Researcher: The target is the pentacotripeptide-repeat region of a PRORP domain-containing protein from durum wheat.

Target sequence: MNVKFDITIVNIIIGAFYRVERNQEAKDLFAAIPANGLVPNVVTYTIMMTNLIKEGSVEEADNLFLSMEKSGCTANSCLLNHIIRRLLEKGEIVKAGNYMSKVDAKSYSLEAKTVSQLISLFSRKGKYREHIKLLPTKYQFLEEAATVE

Starting nanobody: QVQLQESGGGLVQAGGSLRLSCAASGRTVSKLSMGWFRQAPGKEREFVATVFGNFGSIVYADFVKGRFTLSRDNAKNMVYLQMNSLKPEDTAVYYCGADEGGFFGNNEKLVDYWGQGTQVTVSS

Predicted starting complex, target first:
């Protein structure tokens, strides 16, 4: 009854709800964070956005990103890379490209796992090869990366 | 732009009920985070209840204790606050607030659009 929750514990519980597919309960817990005297942090938003994308709610994830930044919570490299990878898994190439541009705008780098996923998807044998022009121009070199291998 | 108009305030006896309405224009209420705040004379504005747009999650302040119910009517583009078991300490100006897709919870500084307020007075 008197257990004091901090945002780290709440993040774990939100993640746990998503792992057992109790998605609405995860959303309700997120919504209750401010009323319990807590502030969502970048980890909170990462958990929410990745799971929204996983469930197919891509537009809701975009809306949540805008809300995060409006609240003063700044996206970090980890969040952006997680979101990019989830969007690519869903075939959301244009939206993934938009987040890749945010990585560039913040002077962050794509993580090795994200680069590996892009090479796998957009190389000569990649399932999205024909869609490489949907990525920002600076990443269109990926078409040739597999040729060098 | 979003415009908000409150209605339904008035004078009521303790134990009575009122239903506040907030009409939104310029955007559907299902795409807005909307909520109610109140300000008693000489006090700071305080959170009452919010509904988060795309999630549909509703959060109430602790003092509500089940006496108030927030709801939306998408067909009429309205948000309602049903207030039951009213007490004299519920006397305040009640404001409707909204944000486009945002999450403001109980933080009034994140509210983008405010109504003009409606007076609720609860007599003994």
């Amino acid at each position: 009854m008197n257990v004091k929750f901090d945002i780290t514990i709440v993040n774990i519980i939100i993640g746990a709800f998503y792992r057992v597919e109790r998605n609405q309960e995860a959303k309700d817990l997120f919504a209750a964070i401010p009323a319990n005297g807590l502030v969502p942090n970048v980890v909170t938003y990462t958990i929410m956005m990745t799971n929204l994308i996983k469930e197919g709610s891509v537009e809701e994830a975009d809306n949540l990103f805008l809300s995060m930044e409006k609240s003063g919570c700044t996206a970090n490299s980890c969040l952006l890379n997680h979101i990019i990878r989830r969007l690519l898994e869903k075939g959301e190439i244009v939206k993934a490209g938009n987040y890749m541009s945010k990585v560039d705008a913040k002077s962050y780098s794509l993580e090795a796992k994200t680069v590996s996923q892009l090479i796998s998807l957009f190389s000569r044998k990649g399932k999205y090869r024909e869609h490489i022009k949907l990525l920002p121009t600076k990443y269109q070199f990926l078409e040739e990366a597999a040729t060098v291998e | 732009q979003v415009q908000l108009q409150e209605s339904g305030g008035g004078l009521v006896q303790a134990g009575g009920s009122l239903r506040l309405s907030c009409a939104a224009s310029g955007r559907t209420v299902s795409k807005l985070s909307m909520g109610w705040f109140r300000q008693a004379p000489g006090k700071e504005r305080e959170f009452v209840a919010t509904v988060f747009g795309n999630f549909g999650s509703i959060v109430y302040a602790d003092f509500v204790k089940g006496r108030f119910t927030l709801s939306r009517d998408n067909a009429k583009n309205m948000v309602y606050l049903q207030m039951n078991s009213l007490k004299p300490e519920d006397t305040a100006v009640y404001y409707c607030g909204a944000d486009e897709g945002g999450f403001f919870g109980n933080n009034e500084k994140l509210v983008d659009y405010w109504g003009q307020g409606t007076q609720v007075t609860v007599s003994s």

Modeller: All structures and binding effects here are computed, not measured.

Researcher: I can only fund improvements. Numbering each chain sequentially, does the binder variant F52V, S57L, G101E qualify? In CDR2, F52 rests on target A31 and S57 hydrogen-bonds to target D28, while G101 in CDR3 grazes target N63 and S67.

Modeller: It doesn't; predicted binding falls sharply, with no reliable pose. Leucine cannot keep serine's side-chain hydrogen bond, but any of the swaps could be responsible. The starting design remains the reference, our best so far.

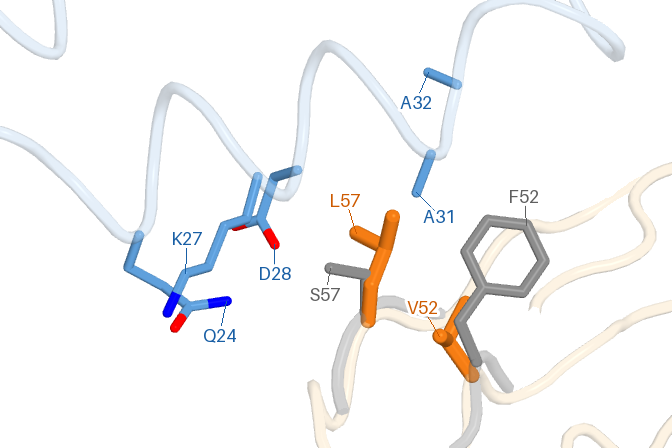
S57L and F52V overlaid on the earlier pose, with old side chains gray, new ones orange and target residues, including D28 and A31, blue. These views use one predicted model apiece and draw its polar contacts as dashes; the text goes by what most predictions agree on, which may be fewer bonds.

Researcher: How do F52Y, N54T and S57R together alter the interaction? The original residues touch target A31, E60 and D28, respectively.

Modeller: It is predicted to be greatly diminished, and the binder's placement is uncertain. Arginine could in principle pair with target D28, but that doesn't rescue this combination.

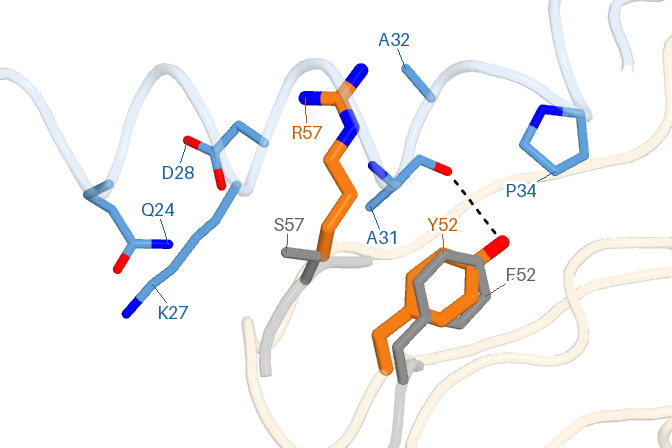
S57R and F52Y near target K27, D28 and A31.

Researcher: Binder V59 lies against target A31. Does V59F compromise binding?

Modeller: Yes, severely, according to the prediction. No dependable pose emerges, perhaps because a ring is too bulky where valine fits against the helix.

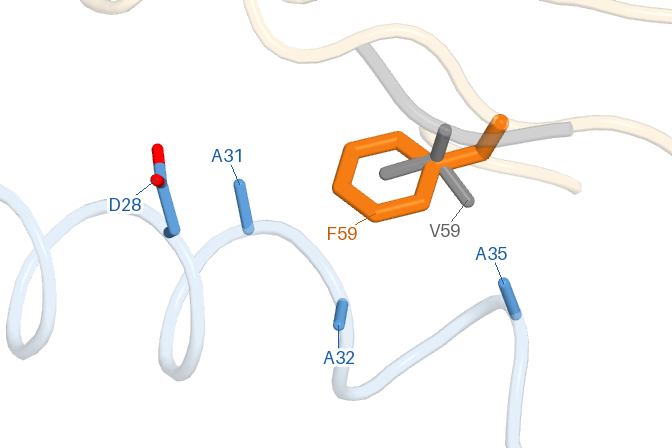
V59F near target A31, A32 and A35.

Researcher: Is N54H, changing the asparagine against target E60, worth funding?

Modeller: No; expected binding goes down. Without a trustworthy pose, the contacts don't explain why.

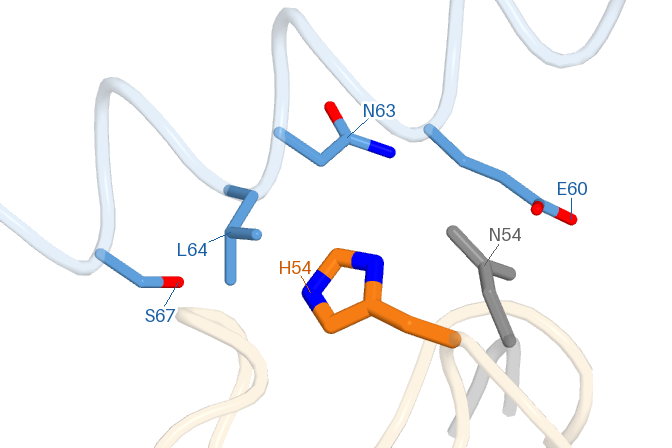
N54H near target E60, N63 and L64.

Researcher: What does S57T do, given serine's hydrogen bond to target D28?

Modeller: The modelled interaction is much weaker, with no settled placement. Threonine keeps the hydroxyl, so its extra methyl may crowd the site or turn that hydroxyl away from the aspartate.

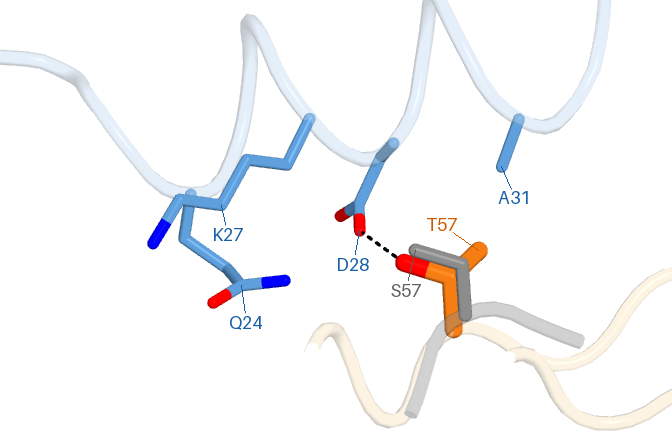
S57T near target Q24, K27 and D28.

Researcher: Does N54Y, again at the contact with target E60, compromise binding?

Modeller: No, it roughly matches the reference in predicted binding, so we keep asparagine. Tyrosine also leans on target E60, which suggests size alone isn't histidine's problem.

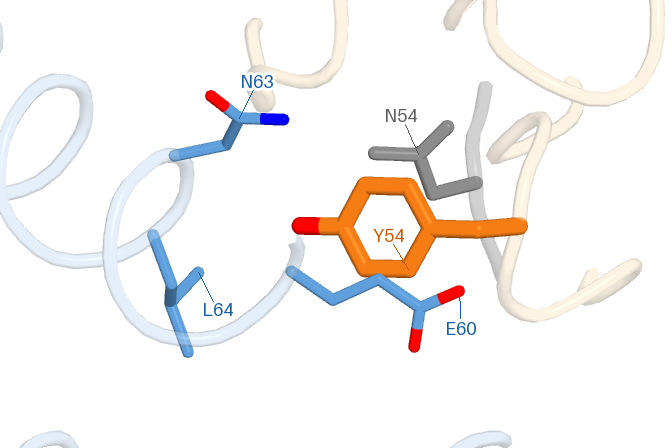
N54Y near target E60, N63 and L64.

Researcher: Does N54A, F55D, D99E qualify as an improvement? Binder N54 touches target E60, F55 nestles among target K27, F30, M48 and L52, and D99 forms a salt bridge with target K70.

Modeller: It doesn't; computed binding drops steeply, leaving no credible pose. Putting a charge into that largely hydrophobic patch is plausibly costly, though this variant doesn't isolate it.

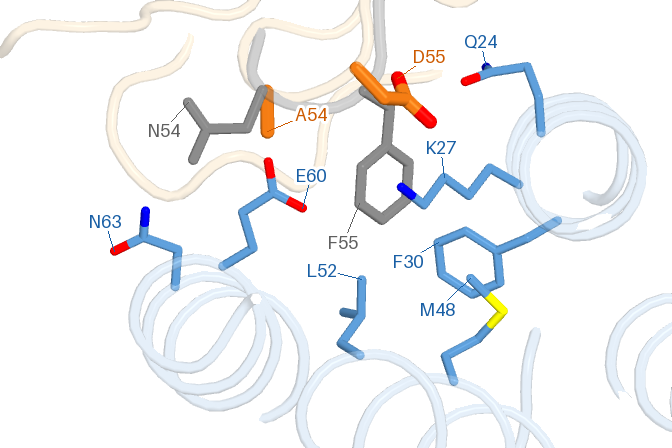
F55D and N54A overlaid on the earlier pose, near target F30, M48, L52 and E60.

Researcher: How do F55Y, S57A and N106V change things? Binder F55 occupies that patch, S57 bonds to target D28, and N106 hydrogen-bonds to the backbone of target P34.

Modeller: Predicted binding is greatly diminished, and the docking is unclear. Alanine and valine lack hydrogen-bonding side chains, while tyrosine brings a hydroxyl into greasy surroundings. Each could contribute.

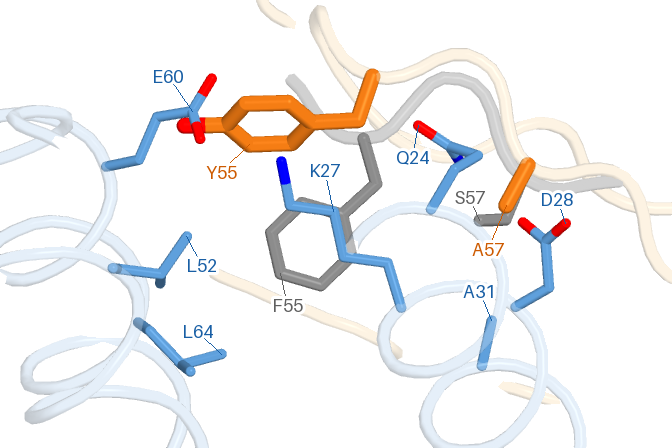
F55Y and S57A overlaid on the earlier pose, near target K27, D28 and L52.

Researcher: Do F52L, F103V and N106F compromise binding? Binder F52 meets target A31, while F103 and N106 both touch target P34.

Modeller: Yes, the predicted loss is large, with no reliable arrangement. Shrinking one CDR3 residue while enlarging another may spoil the loop's fit, but their effects can't be separated from F52L.

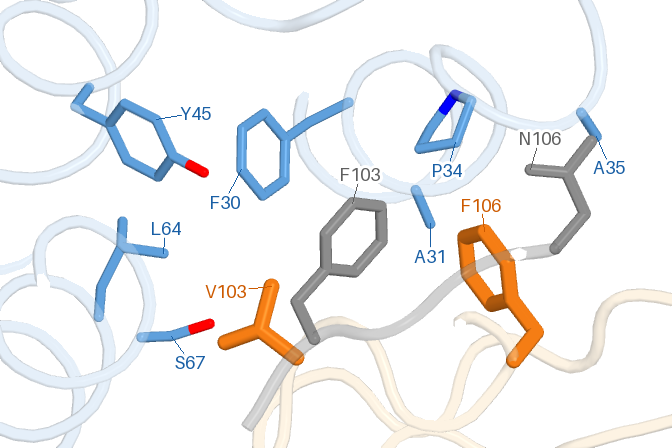
F103V and N106F near target F30, P34 and A35.

Researcher: Does F52T alone, replacing the ring on target A31, earn a place in the budget?

Modeller: It does; predicted binding goes up, and this becomes the reference. Threonine only brushes target A31, so its own contacts don't explain the gain. It may let neighbouring residues settle better.

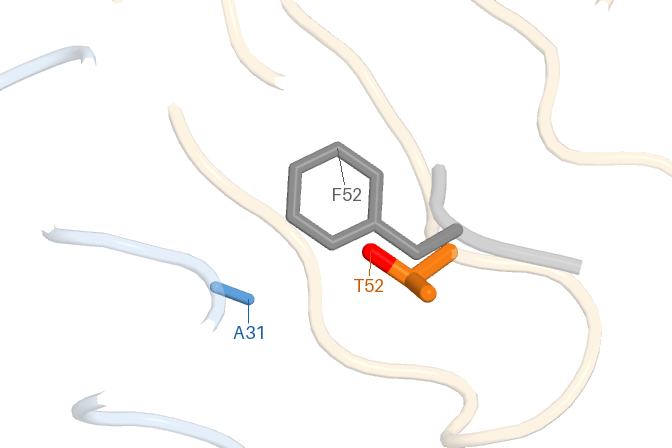
F52T beside target A31.

Researcher: How do F55I, F103S and D112W affect this reference? Binder F55 sits in its patch, its backbone bonding to target Q24. Binder F103 touches target F30, A31 and P34, its backbone bonding to target S67, and binder D112 pairs with target K70.

Modeller: The computed interaction is far weaker, and no pose is convincing. Losing two aromatic contacts and a salt bridge could account for that, in unknown shares.

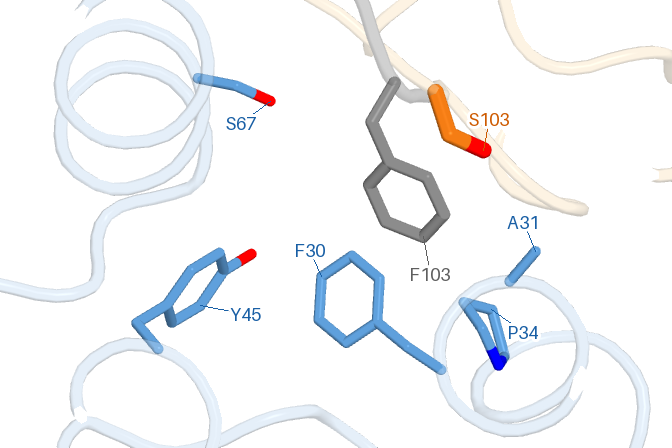
F103S overlaid on the earlier pose, near target F30, A31, P34 and S67.

Researcher: Does F55G alone compromise binding? It removes the ring from target K27, F30, M48 and L52.

Modeller: Yes, heavily, in the prediction, and the binder has no clear placement. The ring probably anchors CDR2, although glycine may also loosen the loop.

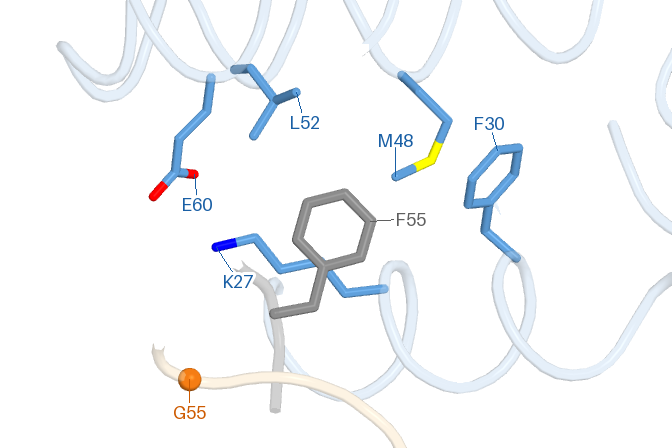
F55G overlaid on the earlier pose, near target K27, F30, M48 and L52.

Researcher: Binder G101 only skims target N63, L64 and S67. Does G101L qualify for funding?

Modeller: It qualifies; expected binding rises, and it joins F52T in the reference. Leucine lies against target L66 and S67, probably filling space that glycine leaves empty. Binder F103 also gains contact with target N63 while leaving target F30, A31 and P34.

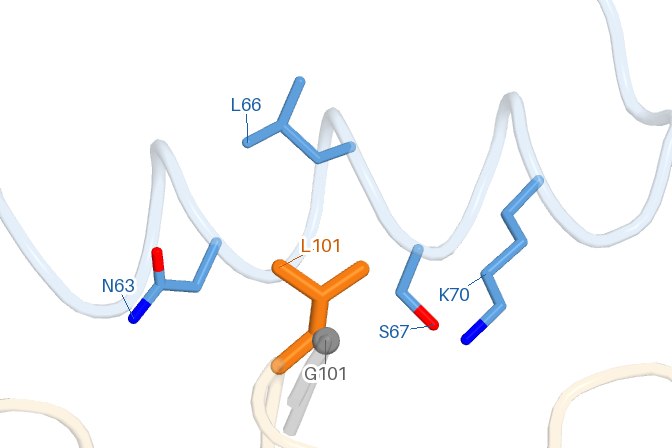
G101L near target N63, L66, S67 and K70.

Researcher: How do K31T, S33G and F104M alter the interaction? In CDR1, K31 grazes target E60, while neither S33 nor CDR3's F104 touches the target consistently.

Modeller: It is predicted to be greatly enhanced, so all three enter the reference. None of the new residues makes a lasting target contact. Binder N54 gains a hydrogen bond to target E60, while binder F55, V59 and D99 lose their contacts with target F30, A32 and K70, respectively. The loops may be rearranging, but the contacts don't explain so large a gain, and no single swap can be credited.

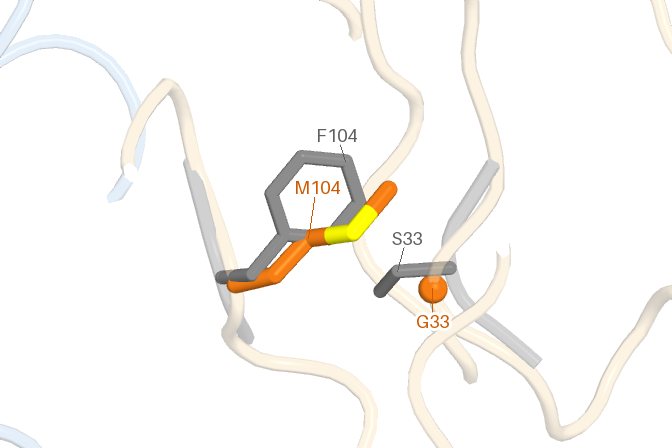
F104M and S33G, with no target residue close enough to draw.

Researcher: Do F55Y, L101W and F103V compromise binding? Binder F55 now touches target K27, M48, L52 and E60, and bonds to target Q24. Binder L101 and F103 share target N63 and S67, also reaching target L66 and L64, respectively.

Modeller: Yes, modelled binding is far poorer, without a dependable pose, so the reference stands. An added hydroxyl, a bulkier side chain and a lost ring could each disturb the packing.

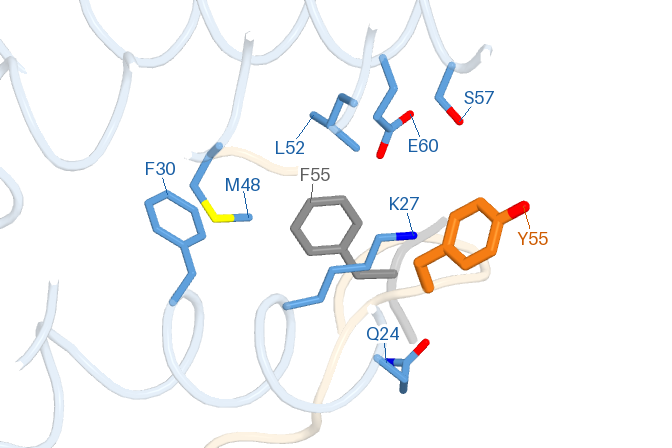
F55Y overlaid on the earlier pose, near target K27, M48, L52 and E60.

Researcher: Which design is best overall?

Modeller: The one carrying K31T, S33G, F52T, G101L and F104M. It is predicted to bind far better than the start, with a confidently modelled interface.

Final sequence: QVQLQESGGGLVQAGGSLRLSCAASGRTVSTLGMGWFRQAPGKEREFVATVTGNFGSIVYADFVKGRFTLSRDNAKNMVYLQMNSLKPEDTAVYYCGADELGFMGNNEKLVDYWGQGTQVTVSS

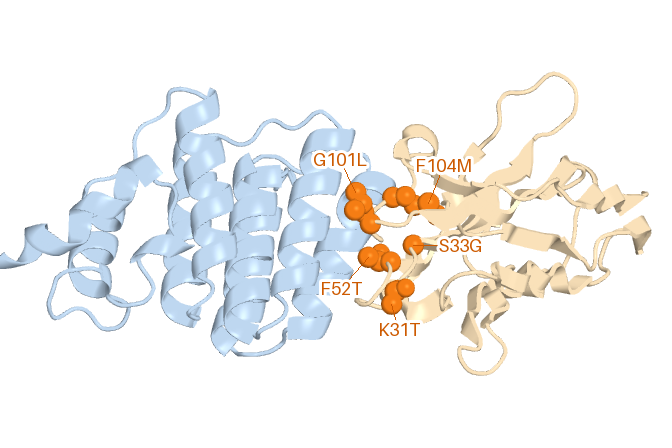
The final complex, with the target pale blue, the binder pale orange and side chains that differ from the start as orange spheres.

Researcher: What does this target want from a binder?

Modeller: In CDR2, the predictions favor phenylalanine at 55 against target K27, M48 and L52, a small serine at 57 bonding to target D28, and a compact valine at 59 on target A31. Threonine beats phenylalanine at binder position 52. Asparagine at 54 bonds to target E60, with tyrosine tolerated there in the starting design.

In CDR3, they favor hydrophobic L101 and F103 along the target helix from N63 to S67. Binder N106 rests on target P34, L110 on target K70 and S71, and acidic D112 pairs with target K70, though of these CDR3 positions only 101 is tested alone. Binder T31, G33 and M104 help as a set, apparently indirectly.

The predictions argue against stripping the ring from binder position 55, and against histidine at 54, threonine at 57 or phenylalanine at 59.